Side-chain replacements in a minibinder against a Tail Collar domain protein

The target is a Tail Collar domain protein from Eubacteriales.

Target sequence: METMLGEIELFPFTFVPRGWLLCNGQLLSIAQNQALYSLLRNSYGGDGRTTFALPNLLGTEPIPNTKFYIAIQGFYPTQG

Starting binder sequence: RENVIRYTLPRNSKEGREALEKLVEEARKDPDKFASPYFPGIKVRKYEIEVSEEGDFIILRIRLFP

Predicted structure:
């Protein structure tokens, strides 16, 4: 129902939903994505000073014609 | 914090149903191994699996709690 920041979703769509990015290992600016960086840090790559990487889940999809996306907007997850 | 993976699978698809069953089995069998590609280094203490249907899709939500 509500999107959680950093949530990973497999979508069968041919378009990128608003507020999501493809999990292809791309680098993002820490300055422009501070909340997401606080969750991911540089666990997937990046220099951890100006950039960090998204997960790279290409080729791991469980069914054809789907891709994994990560939410770059949404509710900040609570500490568990 | 909770870590969520959601799969939107085709509802009337043998591939979708088989993927659902396999994903659920993998998550139940070894949650740490299942979670590793999505959340490196996670140690799963508790998991929750929810299946619902929305339109032409089956939604599988797996919540992983360290």

All structures here are computer models of the binder with its target, and every binding outcome is predicted from them rather than measured.

Variant 1. Y7D+A19G makes the modelled interaction much weaker than that of the starting binder, the initial working design. Tyr7, in the binder's first strand, lies against target Leu10, Pro62 and Phe68, while Ala19, in its first helix, touches target Ile63. The variant cannot be placed reliably on the target. A charge among nonpolar groups and a helix-loosening glycine are both plausible causes.

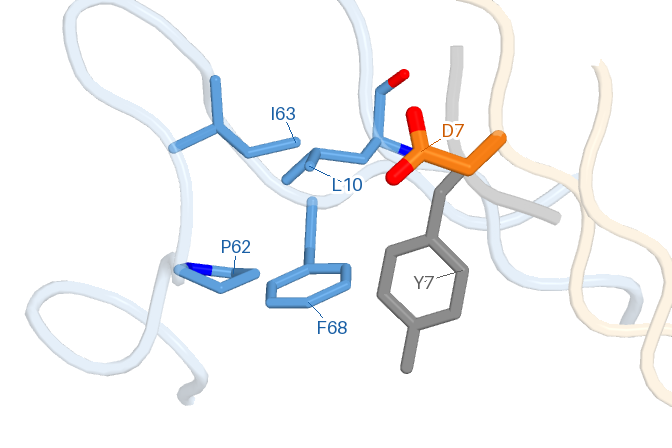
Y7D near target Leu10, Pro62, Ile63 and Phe68, with the old side chain in gray, the new one in orange and target residues in blue. Here and below, any dashes link polar atoms that lie close in one sampled model; the text follows the consensus of the predictions, so the two can differ.

Variant 2. With E15Y+Y38N, predicted affinity is far lower. Binder Glu15 originally touches target Pro64. Tyr38, in the binder's second helix, rests against target Ile8, Leu57 and Phe68, and its backbone hydrogen-bonds to target Tyr44. No dependable arrangement emerges for the variant. Small, polar asparagine probably covers this nonpolar patch poorly, although E15Y may also contribute.

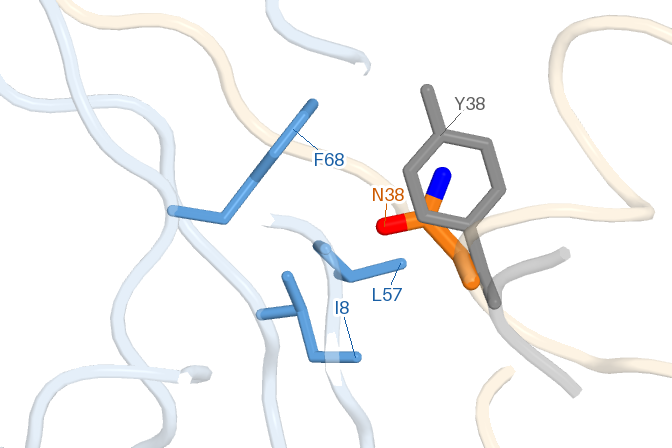
Y38N with target Ile8, Leu57 and Phe68.

Variant 3. A19I lowers predicted affinity. The methyl group of binder Ala19 meets target Ile63 in the working design, but with isoleucine the binding geometry is uncertain. Both residues are nonpolar, so the likely difficulty is shape: a larger, branched side chain may crowd the space between the helix and the target.

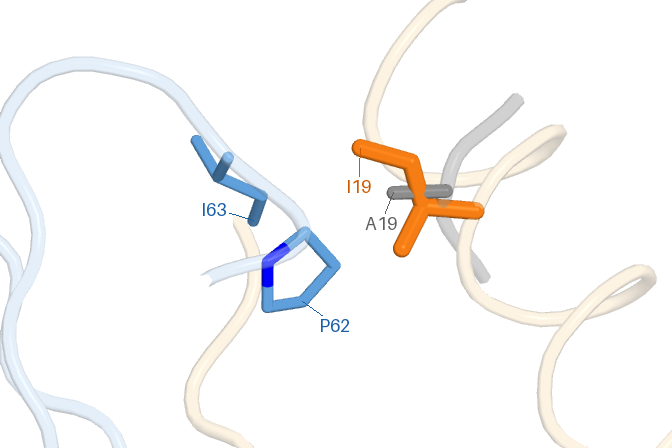
A19I beside target Pro62 and Ile63.

Variant 4. For V4K+P40W, the modelled interaction gets much weaker. Binder Val4 touches target Met4 and Glu7 and pairs its backbone with target Ile8, while Pro40, in a binder loop, sits against target Tyr44. The new complex is too uncertain to read contacts from. Lysine favors strands less than valine does, and tryptophan is far bulkier than proline, so either could disturb the fit.

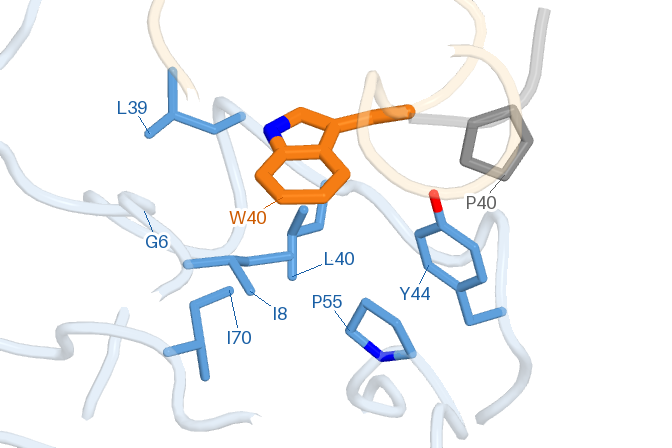
P40W among target residues including Ile8, Leu39, Leu40 and Tyr44.

Variant 5. R6K+R61L leaves predicted affinity about the same, and the working design is unchanged. Binder Arg6 forms salt bridges with target Glu7 and Glu9. Lysine keeps only the one to Glu9, but preserves the backbone hydrogen bonds to target Ile8 and Leu10. Binder position 61 has no steady target contact with either side chain, and binder Tyr7 loses touch with target Pro62. The bridge to Glu7 appears dispensable here.

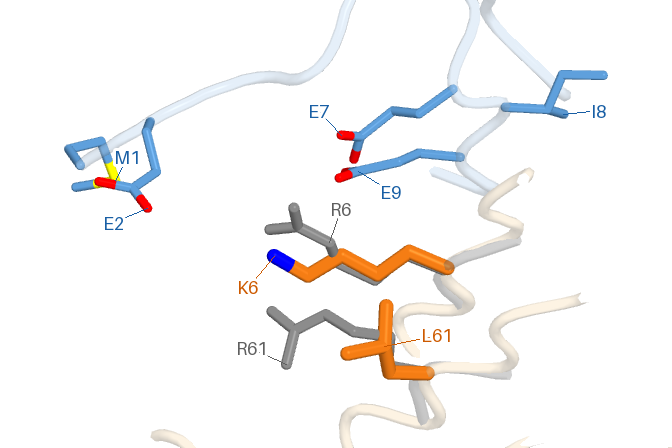
R6K+R61L, shown with target residues including Glu7, Ile8 and Glu9.

Variant 6. R1K+E2D weakens the modelled interaction. At the binder's N-terminus, Arg1 lies against target Leu39 and Pro77, and Glu2 against target Met4. Both replacements conserve charge, yet the model settles on no clear binding position. The shorter side chains may reach these nonpolar partners less well, though their separate effects are unknown.

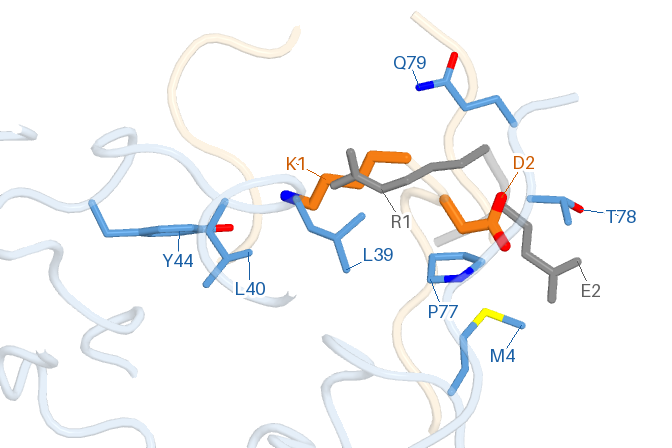
R1K+E2D near target residues including Met4, Leu39 and Pro77.

Variant 7. R1K+F57H gives much lower predicted affinity. Besides altering binder Arg1, it replaces Phe57, which extends from the binder's third strand to target Pro12. The variant's placement is again unreliable. Histidine is more polar than phenylalanine and may suit proline less well, but R1K appears in both this variant and the previous one and is also suspect.

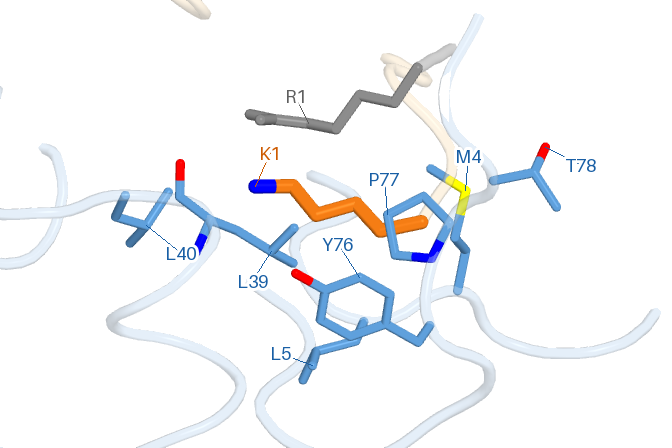
R1K, with the variant laid onto the earlier design's pose, near target residues including Met4, Leu39 and Pro77.

Variant 8. Under Y38D, the modelled interaction becomes far weaker. No trustworthy complex is obtained once binder Tyr38 is replaced by aspartate. Because this replacement stands alone, it shows that the position matters. The likely reason is that a short, charged group cannot stand in for a ring against target Ile8, Leu57 and Phe68, which fits the result with asparagine in variant 2.

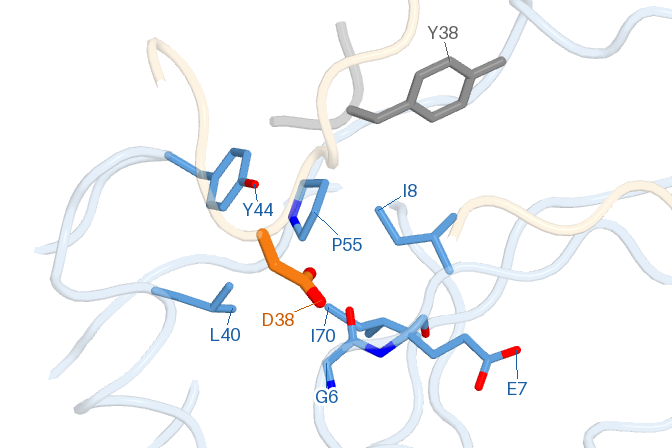
Y38D, with the variant laid onto the earlier design's pose, near target residues including Ile8, Leu40 and Tyr44.

Variant 9. R6K+L23M sharply reduces predicted affinity. Leu23, in the binder's first helix, normally touches target Pro62, but the variant has no well-defined position on the target. Since R6K is tolerated in variant 5, suspicion falls on the more flexible methionine or on the combination. L23M is not tested alone, so this remains an inference.

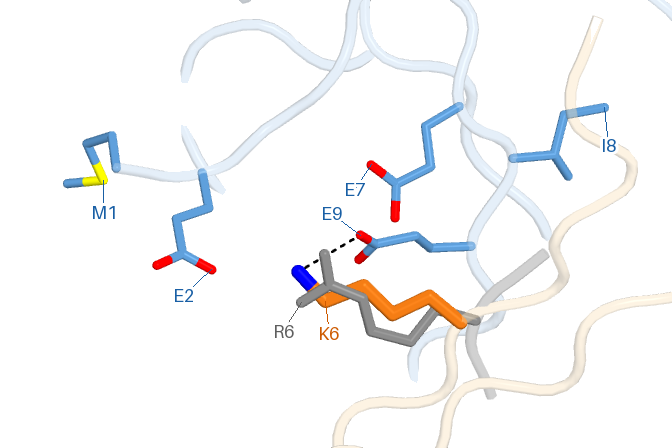
R6K with target residues including Glu7, Ile8 and Glu9.

Variant 10. With T8N+E54K, predicted affinity is higher, and this becomes the working design. Binder Thr8 pairs its backbone with target Leu10 and touches target Pro12. Asparagine gives up the Pro12 contact, keeps the pairing, and adds hydrogen bonds to target Glu9 and the Leu10 backbone. Position 54, in the binder's second strand, makes no steady target contact before or after. The amide's new bonds offer the more direct explanation, though the charge reversal at 54 could also help.

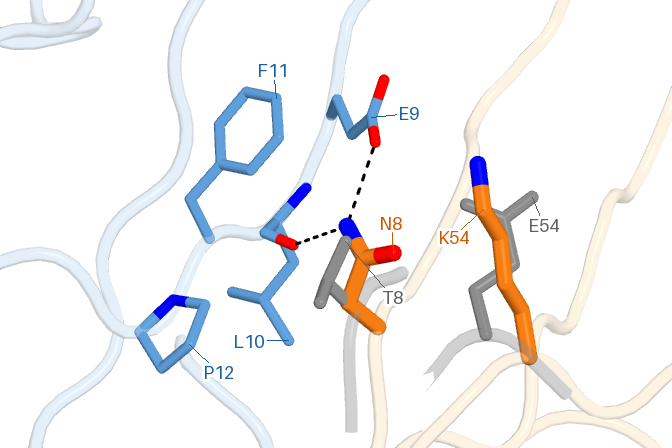
T8N+E54K, shown with target Glu9, Leu10, Phe11 and Pro12.

Variant 11. R6Q+Y7F makes the modelled interaction stronger, and both replacements are carried forward. Binder Gln6 trades the salt bridge with target Glu9 for a hydrogen bond and retains the backbone pairing. Binder Phe7 touches target Leu10, Pro62 and Phe68 just as tyrosine does, suggesting that the hydroxyl is unnecessary. Binder Ile5 now meets target Ile8 and Phe68, and binder Asn8 meets target Phe11, while binder Leu23 and Tyr38 lose contact with target Pro62 and Ile8, respectively. The strand may sit more snugly, but neither replacement can be credited alone.

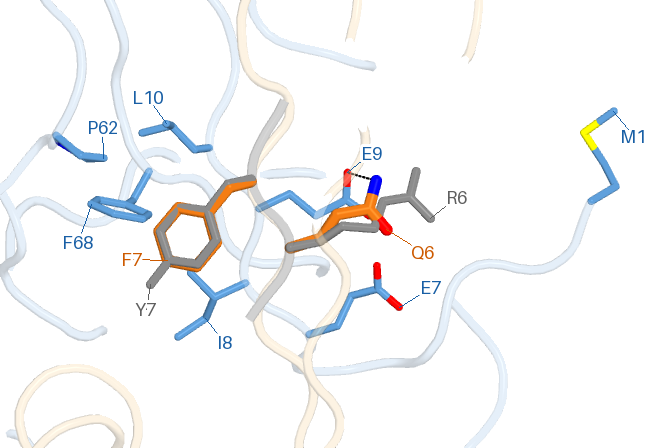
R6Q+Y7F with target residues including Glu9, Leu10, Pro62 and Phe68.

Variant 12. L9F raises predicted affinity greatly and joins the working design. In the binder's first strand, Leu9 touches only target Ile63, whereas phenylalanine reaches target Leu10, Pro62 and Ile63 together. Its neighbors adjust: binder Pro10 shifts from target Ile63 to Pro12, and binder Glu15 gains a contact with Ile63 as binder Ala19 loses one. The broad ring probably fills a nonpolar hollow that leucine only partly occupies.

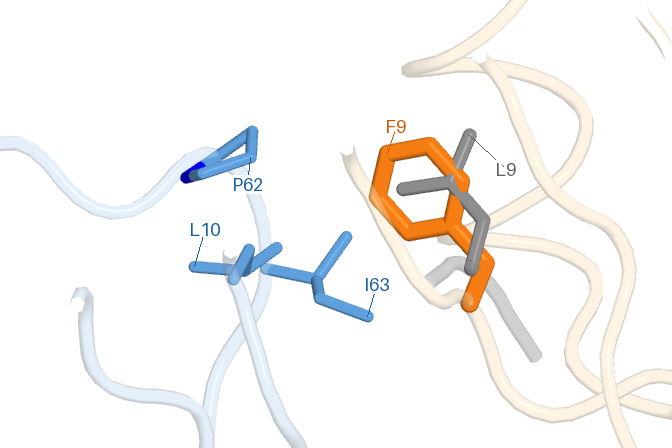
L9F against target Leu10, Pro62 and Ile63.

Variant 13. Y38M+P40W leaves the modelled interaction far weaker. In the working design, binder Tyr38 covers target Leu57 and Phe68, and binder Pro40 rests on target Tyr44. The variant yields no credible docked structure. Methionine is nonpolar but lacks a flat ring, while tryptophan may overfill the site or reshape the loop, as it may in variant 4. Their effects cannot be separated.

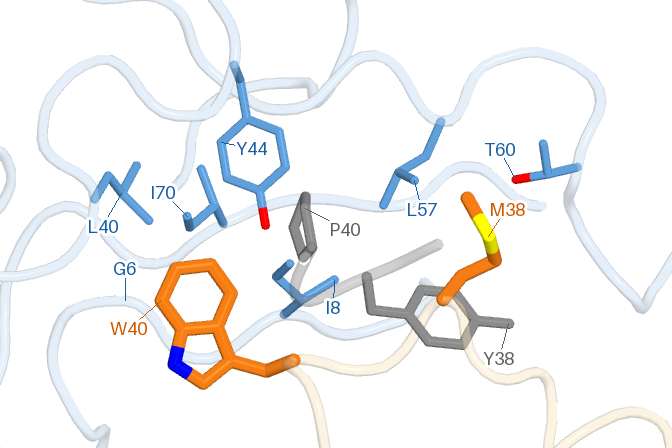
Y38M+P40W among target residues including Ile8, Tyr44 and Leu57.

Variant 14. For E2D+F9L, predicted affinity is much lower. Binder Asp2 still touches target Met4, but the restored Leu9 only grazes target Leu10 and Ile63 and misses Pro62. Binder Pro10 and Ala19 return to target Ile63, and binder Arg1 loses target Pro77. This largely mirrors variant 12, so removing the ring is probably the main cause, with E2D possibly adding to it.

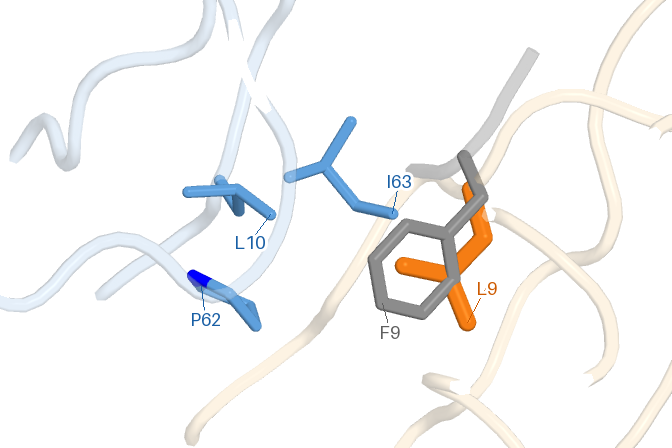
F9L beside target Leu10, Pro62 and Ile63.

Variant 15. Q6H results in a weaker modelled interaction. Binder His6 keeps the backbone pairing and still lies against target Glu9, but glutamine's hydrogen bond to that residue is gone. Binder Val4 also loses target Met4 and Glu7, and the binder's N-terminus rearranges, with Arg1 leaving target Pro77 to hydrogen-bond with target Tyr44 and the Gly6 backbone. Arginine, lysine and glutamine all form a polar link to Glu9, which the shorter, stiffer histidine seems less able to do.

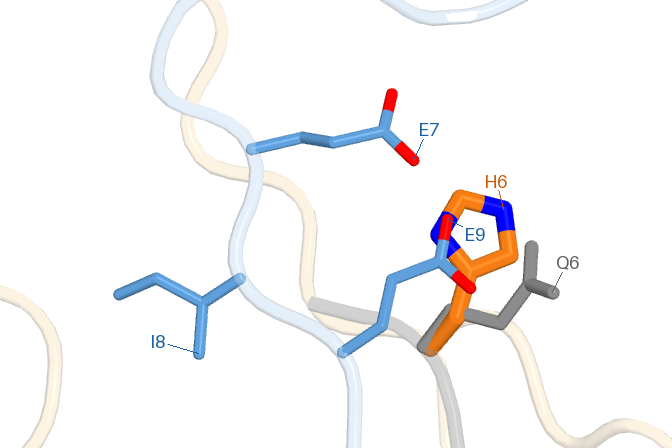
Q6H with target Glu7, Ile8 and Glu9.

Variant 16. E2K+N3F produces no appreciable change in predicted affinity and is not adopted. Binder Lys2 touches target Met4 as glutamate does, and binder Phe3 only brushes that residue, like the asparagine it replaces. Charge at position 2 seems to matter little, and a ring at position 3 apparently finds little surface to cover.

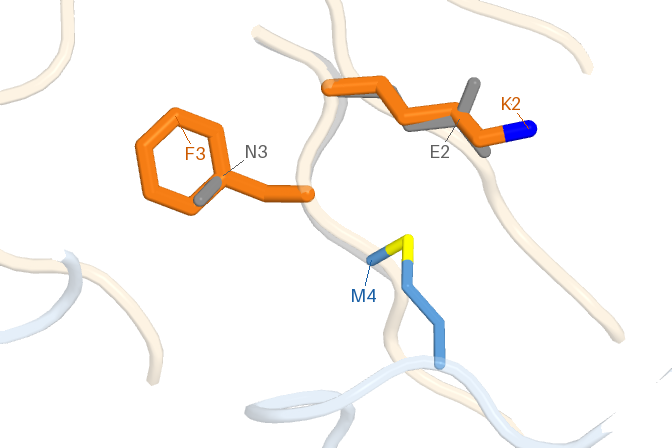
E2K+N3F near target Met4.

Variant 17. With F57L, the modelled interaction is about as strong as before, so the working design keeps phenylalanine. Binder Phe57 by now touches both target Pro12 and Phe13, while leucine retains only Pro12. A nonpolar side chain against the proline appears sufficient, with the Phe13 contact adding little.

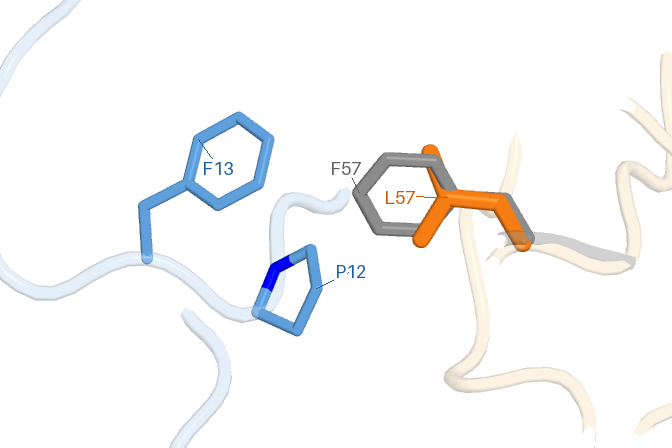
F57L beside target Pro12 and Phe13.

The best design overall is variant 12, which carries R6Q+Y7F+T8N+L9F+E54K. Its predicted affinity is far higher than that of the starting binder, and its interface is modelled with confidence.

Final binder sequence: RENVIQFNFPRNSKEGREALEKLVEEARKDPDKFASPYFPGIKVRKYEIEVSEKGDFIILRIRLFP

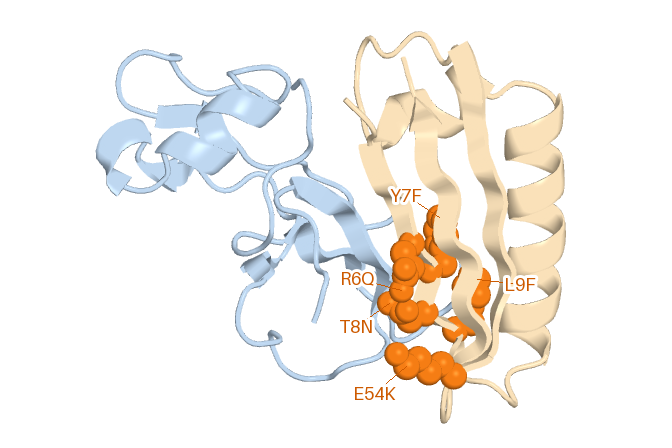
The whole final complex, with the target in pale blue, the binder in pale orange and side chains that differ from the start as orange spheres.

For this target, the predictions favor a binder strand whose positions 4, 6 and 8 pair through their backbone with target Ile8 and Leu10. Side chains along that strand do two jobs. Binder positions 6 and 8 suit polar groups able to bond with target Glu9, here glutamine and asparagine, and no positive charge is required. Positions 7 and 9 suit aromatic rings against the nonpolar surface of target Leu10, Pro62, Ile63 and Phe68, with Phe9 giving the clearest predicted gain.

Around the strand, the models favor keeping binder Tyr38 against target Leu57 and Phe68, a small residue at binder position 19, and phenylalanine or leucine at 57 against target Pro12. Binder Arg1, Val4, Leu23 and Pro40 are also worth retaining, although that evidence comes only from paired replacements. The predictions argue against aspartate at binder position 38, isoleucine at 19, histidine at 6 and leucine at 9 and, less certainly, against a charge at 7 or tryptophan at 40.